The starting design was an antibody Fv modelled against a fibronectin type-III domain of human receptor-type tyrosine-protein phosphatase S. Every structure and binding outcome described here came from computation, with nothing measured.

Target sequence: HPQILEAAGNASAGTVLLRWLPPVPAERNGAIVKYTVAVREAGALGPARETELPAAAEPGAENALTLQGLKPDTAYDLQVRAHTRRGPGPFSPPVRYRTFLRD

Starting design: VH: QVQLQQSGAELARPGASVKLSCKASGYDFTNHYMNWVKQRTGQGLEWIGEIGPYQGHTYYNEKFKGKATLTADKSSSTAYMQLSSLTSEDSAVYFCTREEADMGSEPYEFFYWGQGTLVTVSA VL: QAVVTQESALTTSPGETVTLTCRSSTGAITEKHGANWVQEKPDHLFTGLIGGTSNRLPGVPARFSGSLIGDKAALTITGAQTEDEAIYFCALFRGVRLVFGGGTKLTVL

Structure prediction before any mutation:
């Protein structure tokens, strides 16, 4: 799975910057072509919001994505999976990011 | 099968600290959040806080900040809660409960509960 | 801040249908709150029943169902049995926190 480094940002602006590394070399089944970032409110059911991102050109390089449109006063779970031409790998362990109410 | 095995009952004096454990099995320990809950006799449930075992990030109910400290050991699949500066108000049964967070799992894997650990604080 | 309210006690008879409700002081409960229902039997035996508003956990009898009714979350027991006598808690994600209701004591006579 990808290795999430950090989920951080301006919680009052409804954004999060997610940073991750590719899976360790032993877990790769070929060149990584893209990542899928999944986000869902904690405790919610239903499909996650997914965003695809092309893999960084440099093998092993850090990847990042800024997610927008997060509701205030809400906890979100975030996961990332890598894709090769053979298909998707497993999702990373989830990381929780919290937004807060202003005032 | 998901199982959460909690440590045994604790008897402590006021001012002491205790550390409770919750050993998880039957699932990938890092894929789900662990929550801790307090129940005093004849009272409802109070949420203490949560820990994400992969990175060890915690979030606490404000009432329990400074009282409870949550940690986790990925290599042993065990979550811990330390209660400090004990008073009689801390006498209760404490539960760990697993919260579903993996978006790749079946949606019916929400909360599983440990059997509880009784903490008794007496002079 | 947010208060989650449940009936303090309900009485039913074997074979009857009973509905327990869960209400939030901050507004209507929706699917996004991920309502959970948990059963407590004597000696602090906690068993999860329902997660995500309506999903039964593995091994939970089919007579238990979860739903939204109006602005509330609901746990319905269709054909109550004497073994269903217990305390039932709902739990909601309210903002960034997990909040439990006060519990409903169900008596089956």
């Amino acid at each position: 799975h990808p290795q999430i480094l950090e989920a951080a940002g301006n919680a009052s602006a409804g954004t999060v910057l997610l940073r991750w590394l590719p899976p360790v070399p032993a877990e790769r089944n070929g060149a990584i072509v893209k990542y899928t970032v999944a986000v869902r409110e904690a405790g919610a059911l239903g499909p996650a919001r997914e965003t695809e991102l092309p893999a960084a050109a440099e093998p092993g390089a850090e990847n990042a994505l800024t997610l927008q449109g997060l509701k205030p006063d809400t906890a979100y779970d975030l996961q990332v999976r890598a894709h090769t031409r053979r298909g998707p790998g497993p999702f990373s362990p989830p990381v929780r990011y919290r937004t807060f109410l202003r005032d | 099968q998901v199982q959460l095995q909690q440590s045994g009952a604790e008897l402590a004096r006021p001012g002491a600290s205790v550390k409770l454990s919750c050993k998880a099995s039957g699932y990938d320990f890092t894929n789900h959040y662990m929550n801790w809950v307090k129940q005093r006799t004849g009272q409802g449930l109070e949420w203490i806080g949560e820990i994400g075992p992969y990175q060890g990030h915690t979030y606490y109910n404000e009432k329990f900040k400074g009282k409870a400290t949550l940690t986790a050991d990925k290599s042993s699949s065990t979550a811990y809660m330390q209660l400090s500066s004990l008073t009689s108000e801390d006498s209760a049964v404490y539960f760990c409960t697993r919260e579903e967070a993996d978006m790749g799992s079946e949606p019916y894997e929400f909360f599983y509960w440990g059997q509880g650990t009784l903490v008794t604080v007496s002079a | 801040q947010a208060v989650v309210t449940q009936e303090s006690a309900l009485t039913t008879s074997p074979g009857e249908t009973v509905t327990l409700t869960c209400r939030s002081s901050t507004g209507a409960i929706t699917e996004k709150h991920g309502a959970n229902w948990v059963q407590e039997k004597p000696d602090h035996l906690f068993t999860g029943l329902i997660g995500g508003t309506s999903n039964r956990l593995p091994g939970v009898p089919a007579r238990f169902s979860g739903s939204l009714i109006g602005d509330k979350a609901a746990l319905t027991i269709t054909g109550a049995q004497t073994e269903d006598e217990a305390i039932y808690f709902c739990a909601l994600f309210r903002g960034v926190r997990l909040v439990f209701g006060g519990g409903t004591k169900l008596t089956v006579l």

Numbering runs sequentially along each chain. H: and L: mark the antibody's heavy and light chains, and unprefixed residues belong to the target.

The heavy chain made most of the contacts. H:Glu50 and H:Glu99 formed salt bridges with Arg96, and H:Glu50 also paired with Arg98. H:Tyr33 lay against Pro94 and Arg96, while H:Met103 spread across the strands carrying Ala38 to Arg40 and Asp77 to Gln79. The light chain reached the loop around Ala42 and Leu45 and the surface beside Arg98.

## Variant 1: H:Tyr108

The first replacement was H:tyrosine 108 to isoleucine, at a CDR-H3 position with no steady target contact. As a result, predicted affinity decreased sharply. No reliable pose emerged, and the contacts offered no explanation.

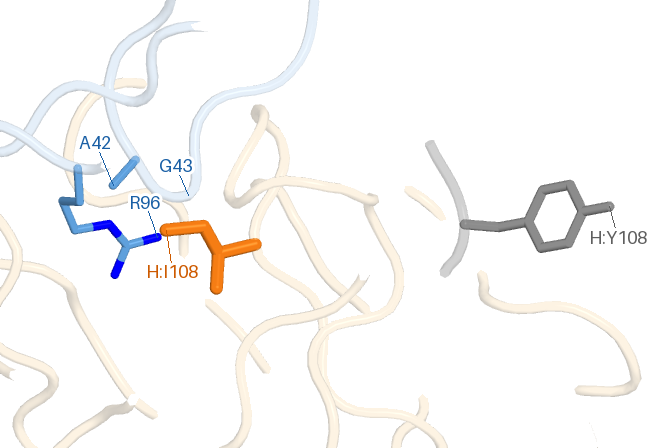
H:Tyr108 to isoleucine, overlaid on the earlier pose near Ala42, Gly43 and Arg96, with the old side chain gray, the new one orange and target residues blue. Only one of the repeated predictions is pictured each time, with dashes for its possible hydrogen bonds; the text goes by what most predictions agree on, which may be fewer bonds.

## Variant 2: H:Asp28 and H:Tyr108

H:aspartate 28 to threonine, in CDR-H1, accompanied H:tyrosine 108 to isoleucine. Neither original residue touched the target consistently. The bottom line was much poorer predicted binding. The pose was again uncertain, so the threonine had not rescued the isoleucine.

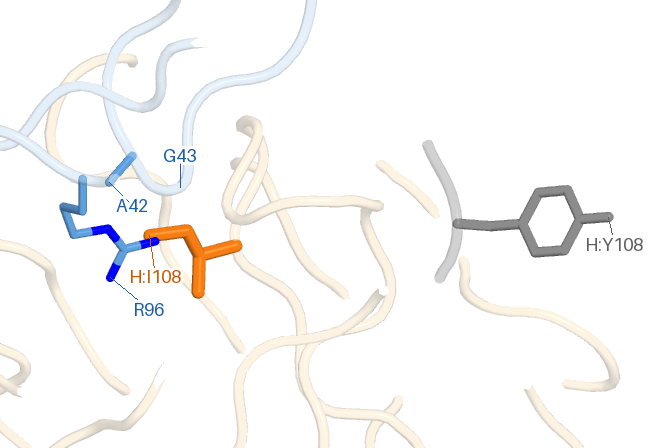
H:Tyr108 to isoleucine, overlaid on the earlier pose beside Ala42, Gly43 and Arg96.

## Variant 3: H:Tyr59 and L:Val96

This variant combined H:tyrosine 59 to arginine with L:valine 96 to alanine. Both original residues lay against Arg98 and Phe100; the valine, in CDR-L3, also touched Asp73 and Thr74 and made a backbone hydrogen bond to Arg98. With these replacements, modelled recognition deteriorated badly, and the antibody could not be placed with confidence. Adding positive charge near Arg98 or removing nonpolar surface could each have contributed. The starting design remained the best so far.

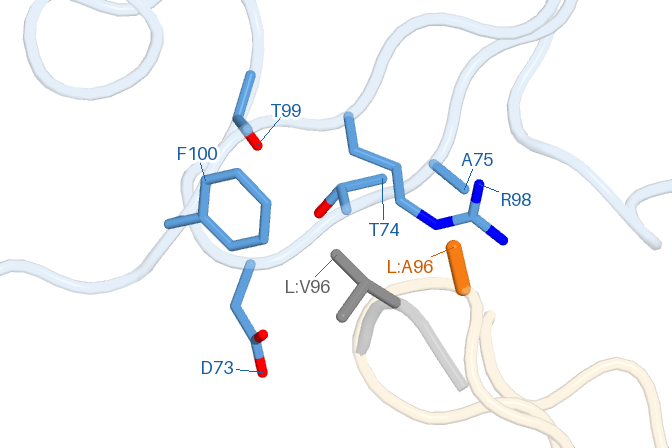
L:Val96 to alanine, overlaid on the earlier pose among Asp73, Thr74, Arg98 and Phe100.

## Variant 4: H:Asn31 and H:His57

H:asparagine 31 to methionine came with H:histidine 57 to asparagine. The CDR-H1 asparagine had only grazed Pro93 and Pro94, and the CDR-H2 histidine had no lasting contact. Where both were replaced, predicted affinity climbed, making this the best design so far.

H:Met31 packed against Ser92, Pro93 and Pro94, H:Asn57 brushed Arg96, and H:Glu109 gained contact with Gly43. A flexible, nonpolar side chain plausibly suited the proline rings, although neither replacement was tested alone. Both were carried forward.

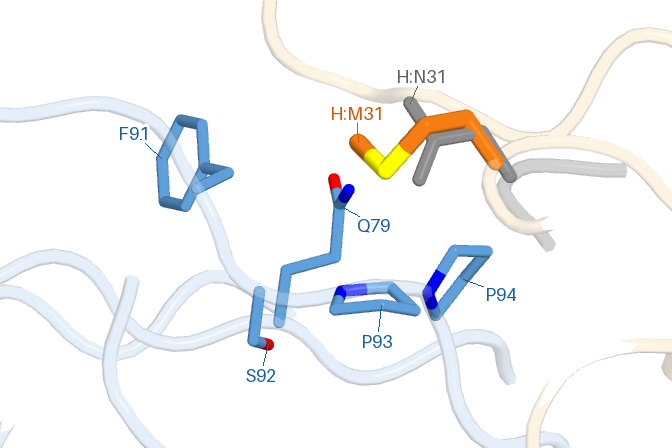
H:Asn31 to methionine beside Ser92, Pro93 and Pro94.

## Variant 5: L:Lys32 and L:Gly95

L:lysine 32 to leucine was paired with L:glycine 95 to leucine. The lysine had sat near the like-charged Lys71, and the glycine had lightly touched Asp73 and Ala75. Edited this way, the antibody was predicted to bind less strongly.

L:Leu32 only skimmed Glu41 and Lys71, and L:Leu95 found no steady partner. Contacts with Leu45 appeared elsewhere, while H:Glu109 left Gly43. Any relief of charge repulsion may have been outweighed by losing glycine's backbone freedom.

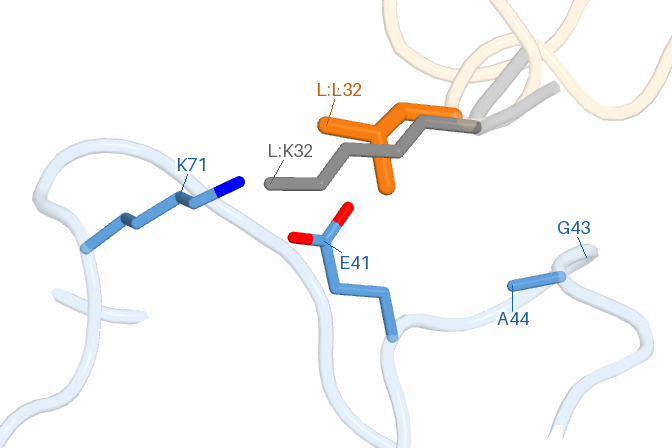
L:Lys32 to leucine near Glu41, Gly43, Ala44 and Lys71.

## Variant 6: H:Tyr108

H:tyrosine 108 to isoleucine was now made alongside the retained H:Met31 and H:Asn57, a setting in which the tyrosine grazed Leu45. In the model, this variant looked like a better binder than the best design so far, and it became the new parent.

The isoleucine had no steady target contact. H:Tyr33 gained packing against Pro94, and H:Glu109 lost it against Gly43. The benefit was probably indirect, perhaps through the shape of CDR-H3. The same replacement had fared far worse in the starting design, so its effect appeared to depend on the surrounding sequence.

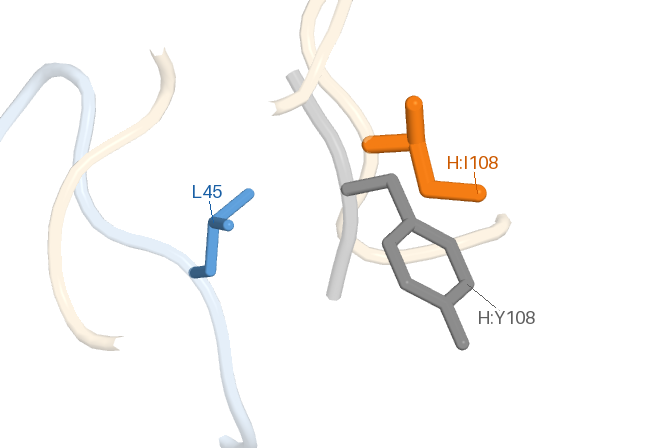
H:Tyr108 to isoleucine near Leu45.

## Variant 7: H:Tyr33 and H:Glu109

H:tyrosine 33 to methionine was combined with H:glutamate 109 to proline. The tyrosine had packed against Pro94 and Arg96 and hydrogen-bonded to the Arg96 backbone; the glutamate had barely reached Gly43. As a result of the pair, computed affinity fell steeply, leaving no dependable pose. Methionine lacks the ring and hydroxyl, and proline constrains a loop, so either could have been responsible.

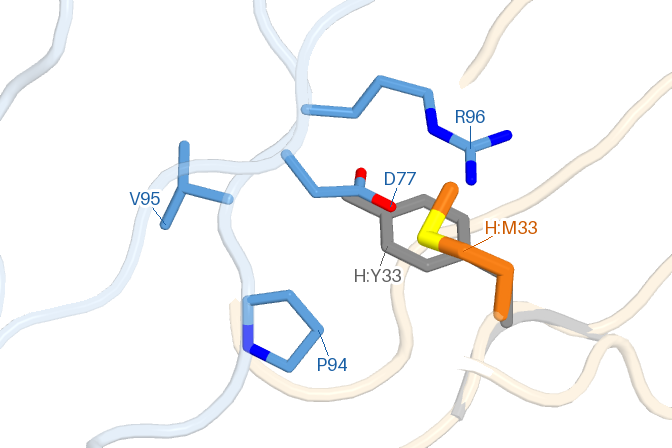
H:Tyr33 to methionine beside Asp77, Pro94, Val95 and Arg96.

## Variant 8: H:Tyr54 and H:Gln55

Two CDR-H2 neighbours changed: H:tyrosine 54 to tryptophan and H:glutamine 55 to arginine. The tyrosine had rested on His1 and Pro93, and the glutamine had hydrogen-bonded to the Ile4 backbone. The net prediction was much poorer binding.

Tryptophan kept the same partners, while arginine bonded to the Leu5 backbone instead. CDR-H3 gained contacts with Arg40, but H:Thr30 lost Pro93, H:Ala101 lost Pro94, and H:Asp102 lost its hydrogen bond to Gln79. The larger pair may have shifted the whole interface.

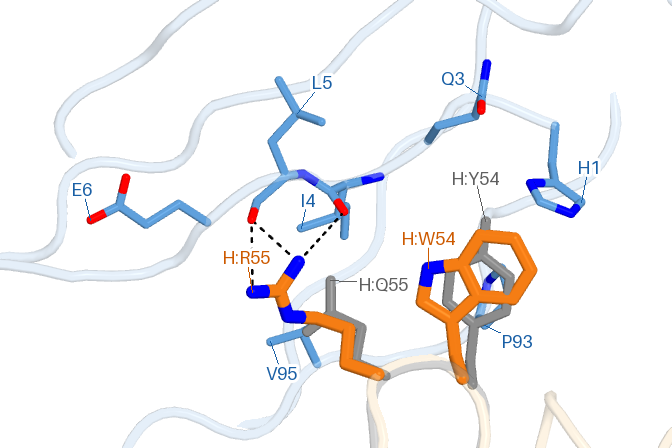
H:Tyr54 to tryptophan and H:Gln55 to arginine near His1, Ile4, Leu5 and Pro93.

## Variant 9: H:Tyr59

H:tyrosine 59 to phenylalanine removed the hydroxyl from a CDR-H2 ring lying against Arg98. With this replacement, predicted recognition deteriorated severely, and no convincing pose was found. The hydroxyl may have mattered, but it had shown no hydrogen bond to the target that would explain the loss.

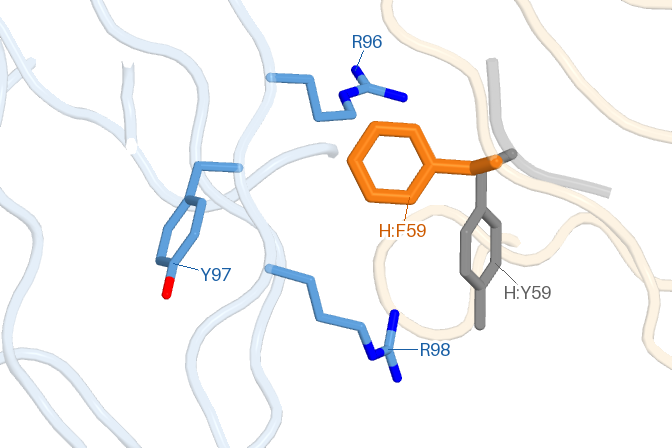
H:Tyr59 to phenylalanine beside Arg96, Tyr97 and Arg98.

## Variant 10: H:Gln55

H:glutamine 55 to valine changed only the residue hydrogen-bonded to the Ile4 backbone. Where valine stood, modelled affinity dropped a long way.

It packed against Ile4 and Val95 but could not supply that bond. H:Tyr33 and H:Asn57 gained hydrogen bonds to Asp77 and the Arg96 backbone, while H:Met31 lost Ser92, H:Ala101 lost Pro94 and H:Asp102 lost Gln79. The glutamine's bond probably helped hold the antibody in register.

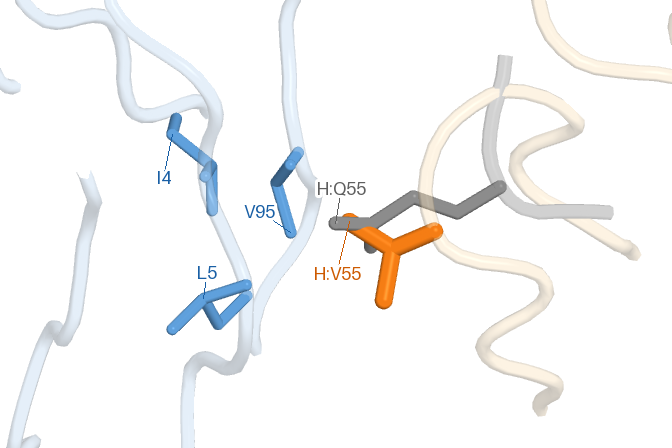
H:Gln55 to valine near Ile4, Leu5 and Val95.

## Variant 11: H:Tyr54 and H:Met103

H:tyrosine 54 to tryptophan, at the His1 and Pro93 contact, was joined by H:methionine 103 to glutamate. The CDR-H3 methionine had covered Ala38, Val39, Arg40, Ala48, Asp77, Leu78 and Gln79, with a backbone hydrogen bond to Gln79. So edited, the antibody was expected to bind far less strongly, and its placement became uncertain. A carboxylate probably suited this partly nonpolar patch beside Asp77 poorly, though the tryptophan may have shared the blame.

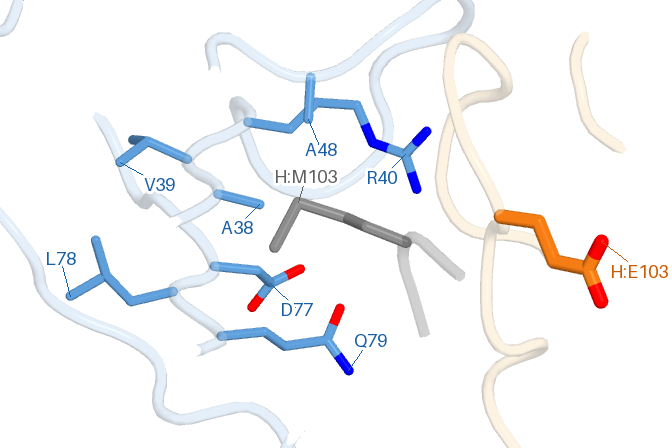
H:Met103 to glutamate, overlaid on the earlier pose among Ala38, Arg40, Asp77 and Gln79.

## Variant 12: L:Gly34

L:glycine 34 to phenylalanine altered a CDR-L1 residue whose backbone hydrogen-bonded to that of Gly43. The variant looked like neither a better nor a worse predicted binder than the best design so far, and it was not kept.

The ring packed against Glu41, Gly43 and Ala44, and H:Phe110 reached Leu45. However, the backbone bond disappeared and H:Tyr33 lost Pro94, so gains and losses seemed to cancel.

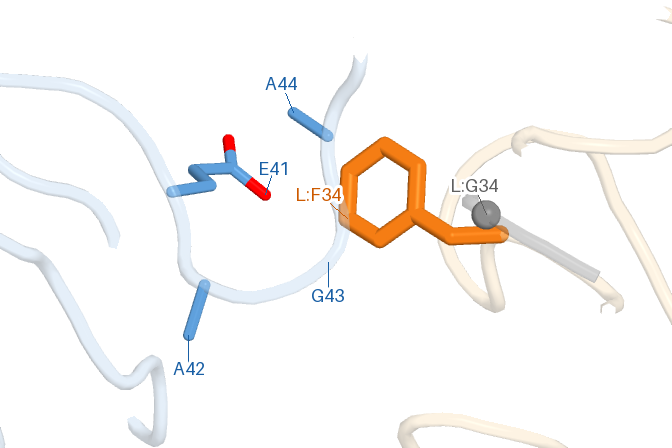
L:Gly34 to phenylalanine beside Glu41, Gly43 and Ala44, with the old binder overlaid on the new pose.

## Variant 13: H:Tyr59

H:tyrosine 59 to arginine, on its own this time, replaced the ring that lay against Arg98. As a result, predicted affinity decreased greatly, with no trustworthy pose. Charge repulsion was plausible, but neutral phenylalanine had fared badly too, suggesting a need for tyrosine itself.

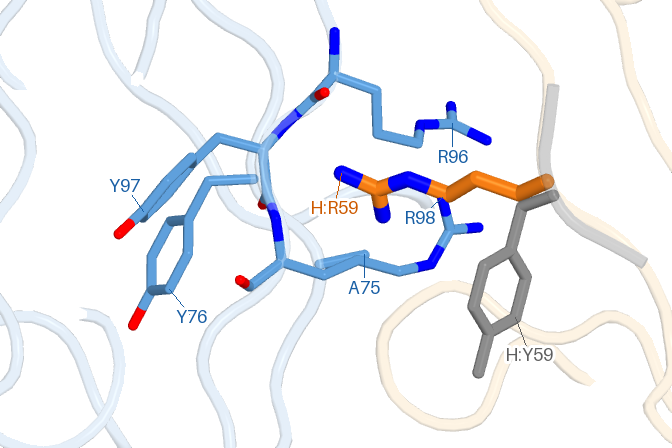
H:Tyr59 to arginine, overlaid on the earlier pose near Ala75, Arg96 and Arg98.

## Variant 14: L:Gly34 and L:Phe93

L:glycine 34 to serine came with L:phenylalanine 93 to methionine. The glycine had made its backbone bond with Gly43, and the CDR-L3 phenylalanine had contacted Ala42, Gly43, Ala75 and Arg96. The bottom line was far poorer computed binding.

Serine only grazed Gly43, methionine kept Gly43 alone, and L:Val96 lost its packing against Thr74 and Arg98, though H:Gln55 gained Val95. Since position 34 had tolerated a large replacement, the missing ring was the likelier cause, but this was not isolated.

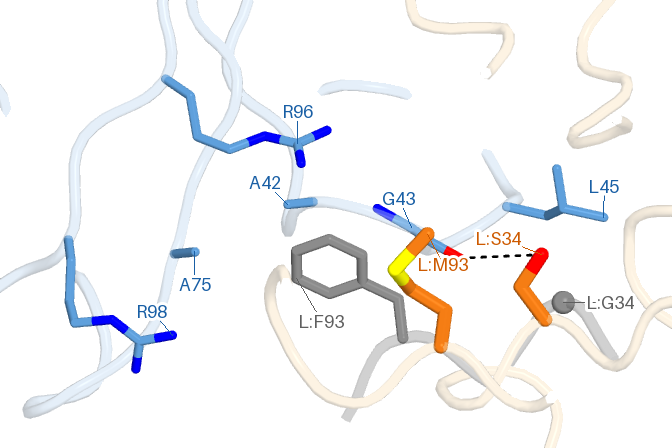
L:Phe93 to methionine and L:Gly34 to serine near Ala42, Gly43, Ala75 and Arg96.

## Variant 15: H:Gln55 and H:Met103

H:glutamine 55 to glutamate and H:methionine 103 to serine changed the partner of the Ile4 backbone and the residue spanning Ala38 to Gln79's neighbouring strands. With both made, predicted recognition deteriorated sharply.

Glutamate packed against Val95 without the Ile4 bond, and serine merely brushed Gln79 and Phe91. H:Ala101 and H:Asp102 again lost Pro94 and Gln79. Losing the amide donor and losing methionine's reach could both have contributed.

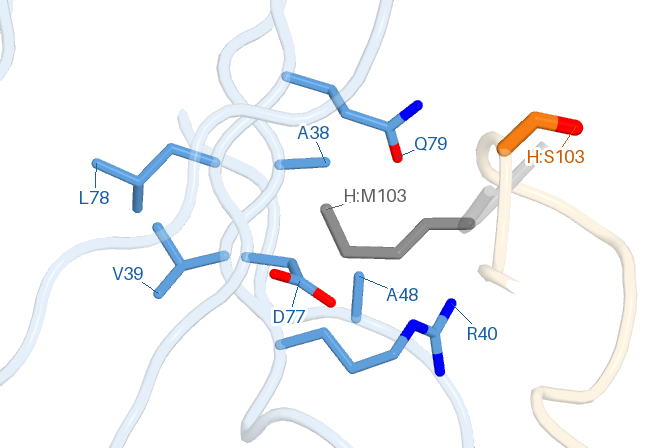
H:Met103 to serine among Ala38, Arg40, Asp77 and Gln79.

## The resulting design

Variant 6 was the best overall, carrying H:Met31, H:Asn57 and H:Ile108. It was predicted to bind far better than the start, with moderate confidence in the modelled interface.

Final design: VH: QVQLQQSGAELARPGASVKLSCKASGYDFTMHYMNWVKQRTGQGLEWIGEIGPYQGNTYYNEKFKGKATLTADKSSSTAYMQLSSLTSEDSAVYFCTREEADMGSEPIEFFYWGQGTLVTVSA VL: QAVVTQESALTTSPGETVTLTCRSSTGAITEKHGANWVQEKPDHLFTGLIGGTSNRLPGVPARFSGSLIGDKAALTITGAQTEDEAIYFCALFRGVRLVFGGGTKLTVL

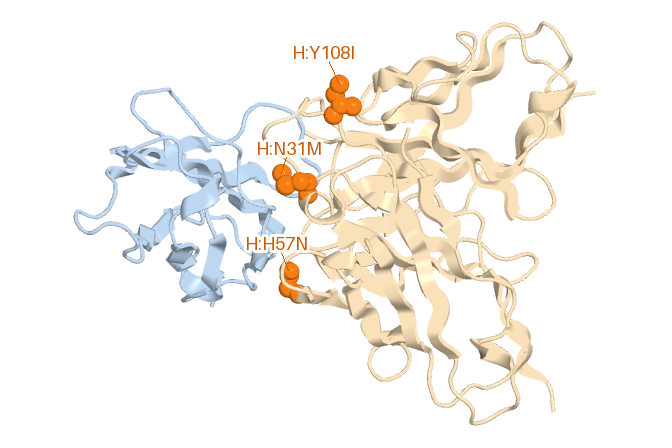
The final complex, with the target pale blue, the binder pale orange and side chains that differ from the start as orange spheres.

## What the target wanted

The predictions favored nonpolar cover over Ser92 to Pro94, supplied by H:Met31 and neighbouring tyrosines. Around Arg96 and Arg98, the best design kept the acidic H:Glu50 and H:Glu99, the rings of H:Tyr33, H:Tyr59 and L:Phe93, and the packing of L:Val96. It also kept an amide, H:Gln55, at the Ile4 backbone and a long nonpolar side chain, H:Met103, across the strands near Gln79.

Single replacements argued most directly against phenylalanine or arginine at H:59 and valine at H:55. Paired replacements cautioned against a small or charged residue at H:103, extra bulk at H:54, and losing the ring at H:33 or L:93. Added packing against the Gly43 loop brought no net predicted gain, and H:Ile108 was favored only once H:Met31 and H:Asn57 were present.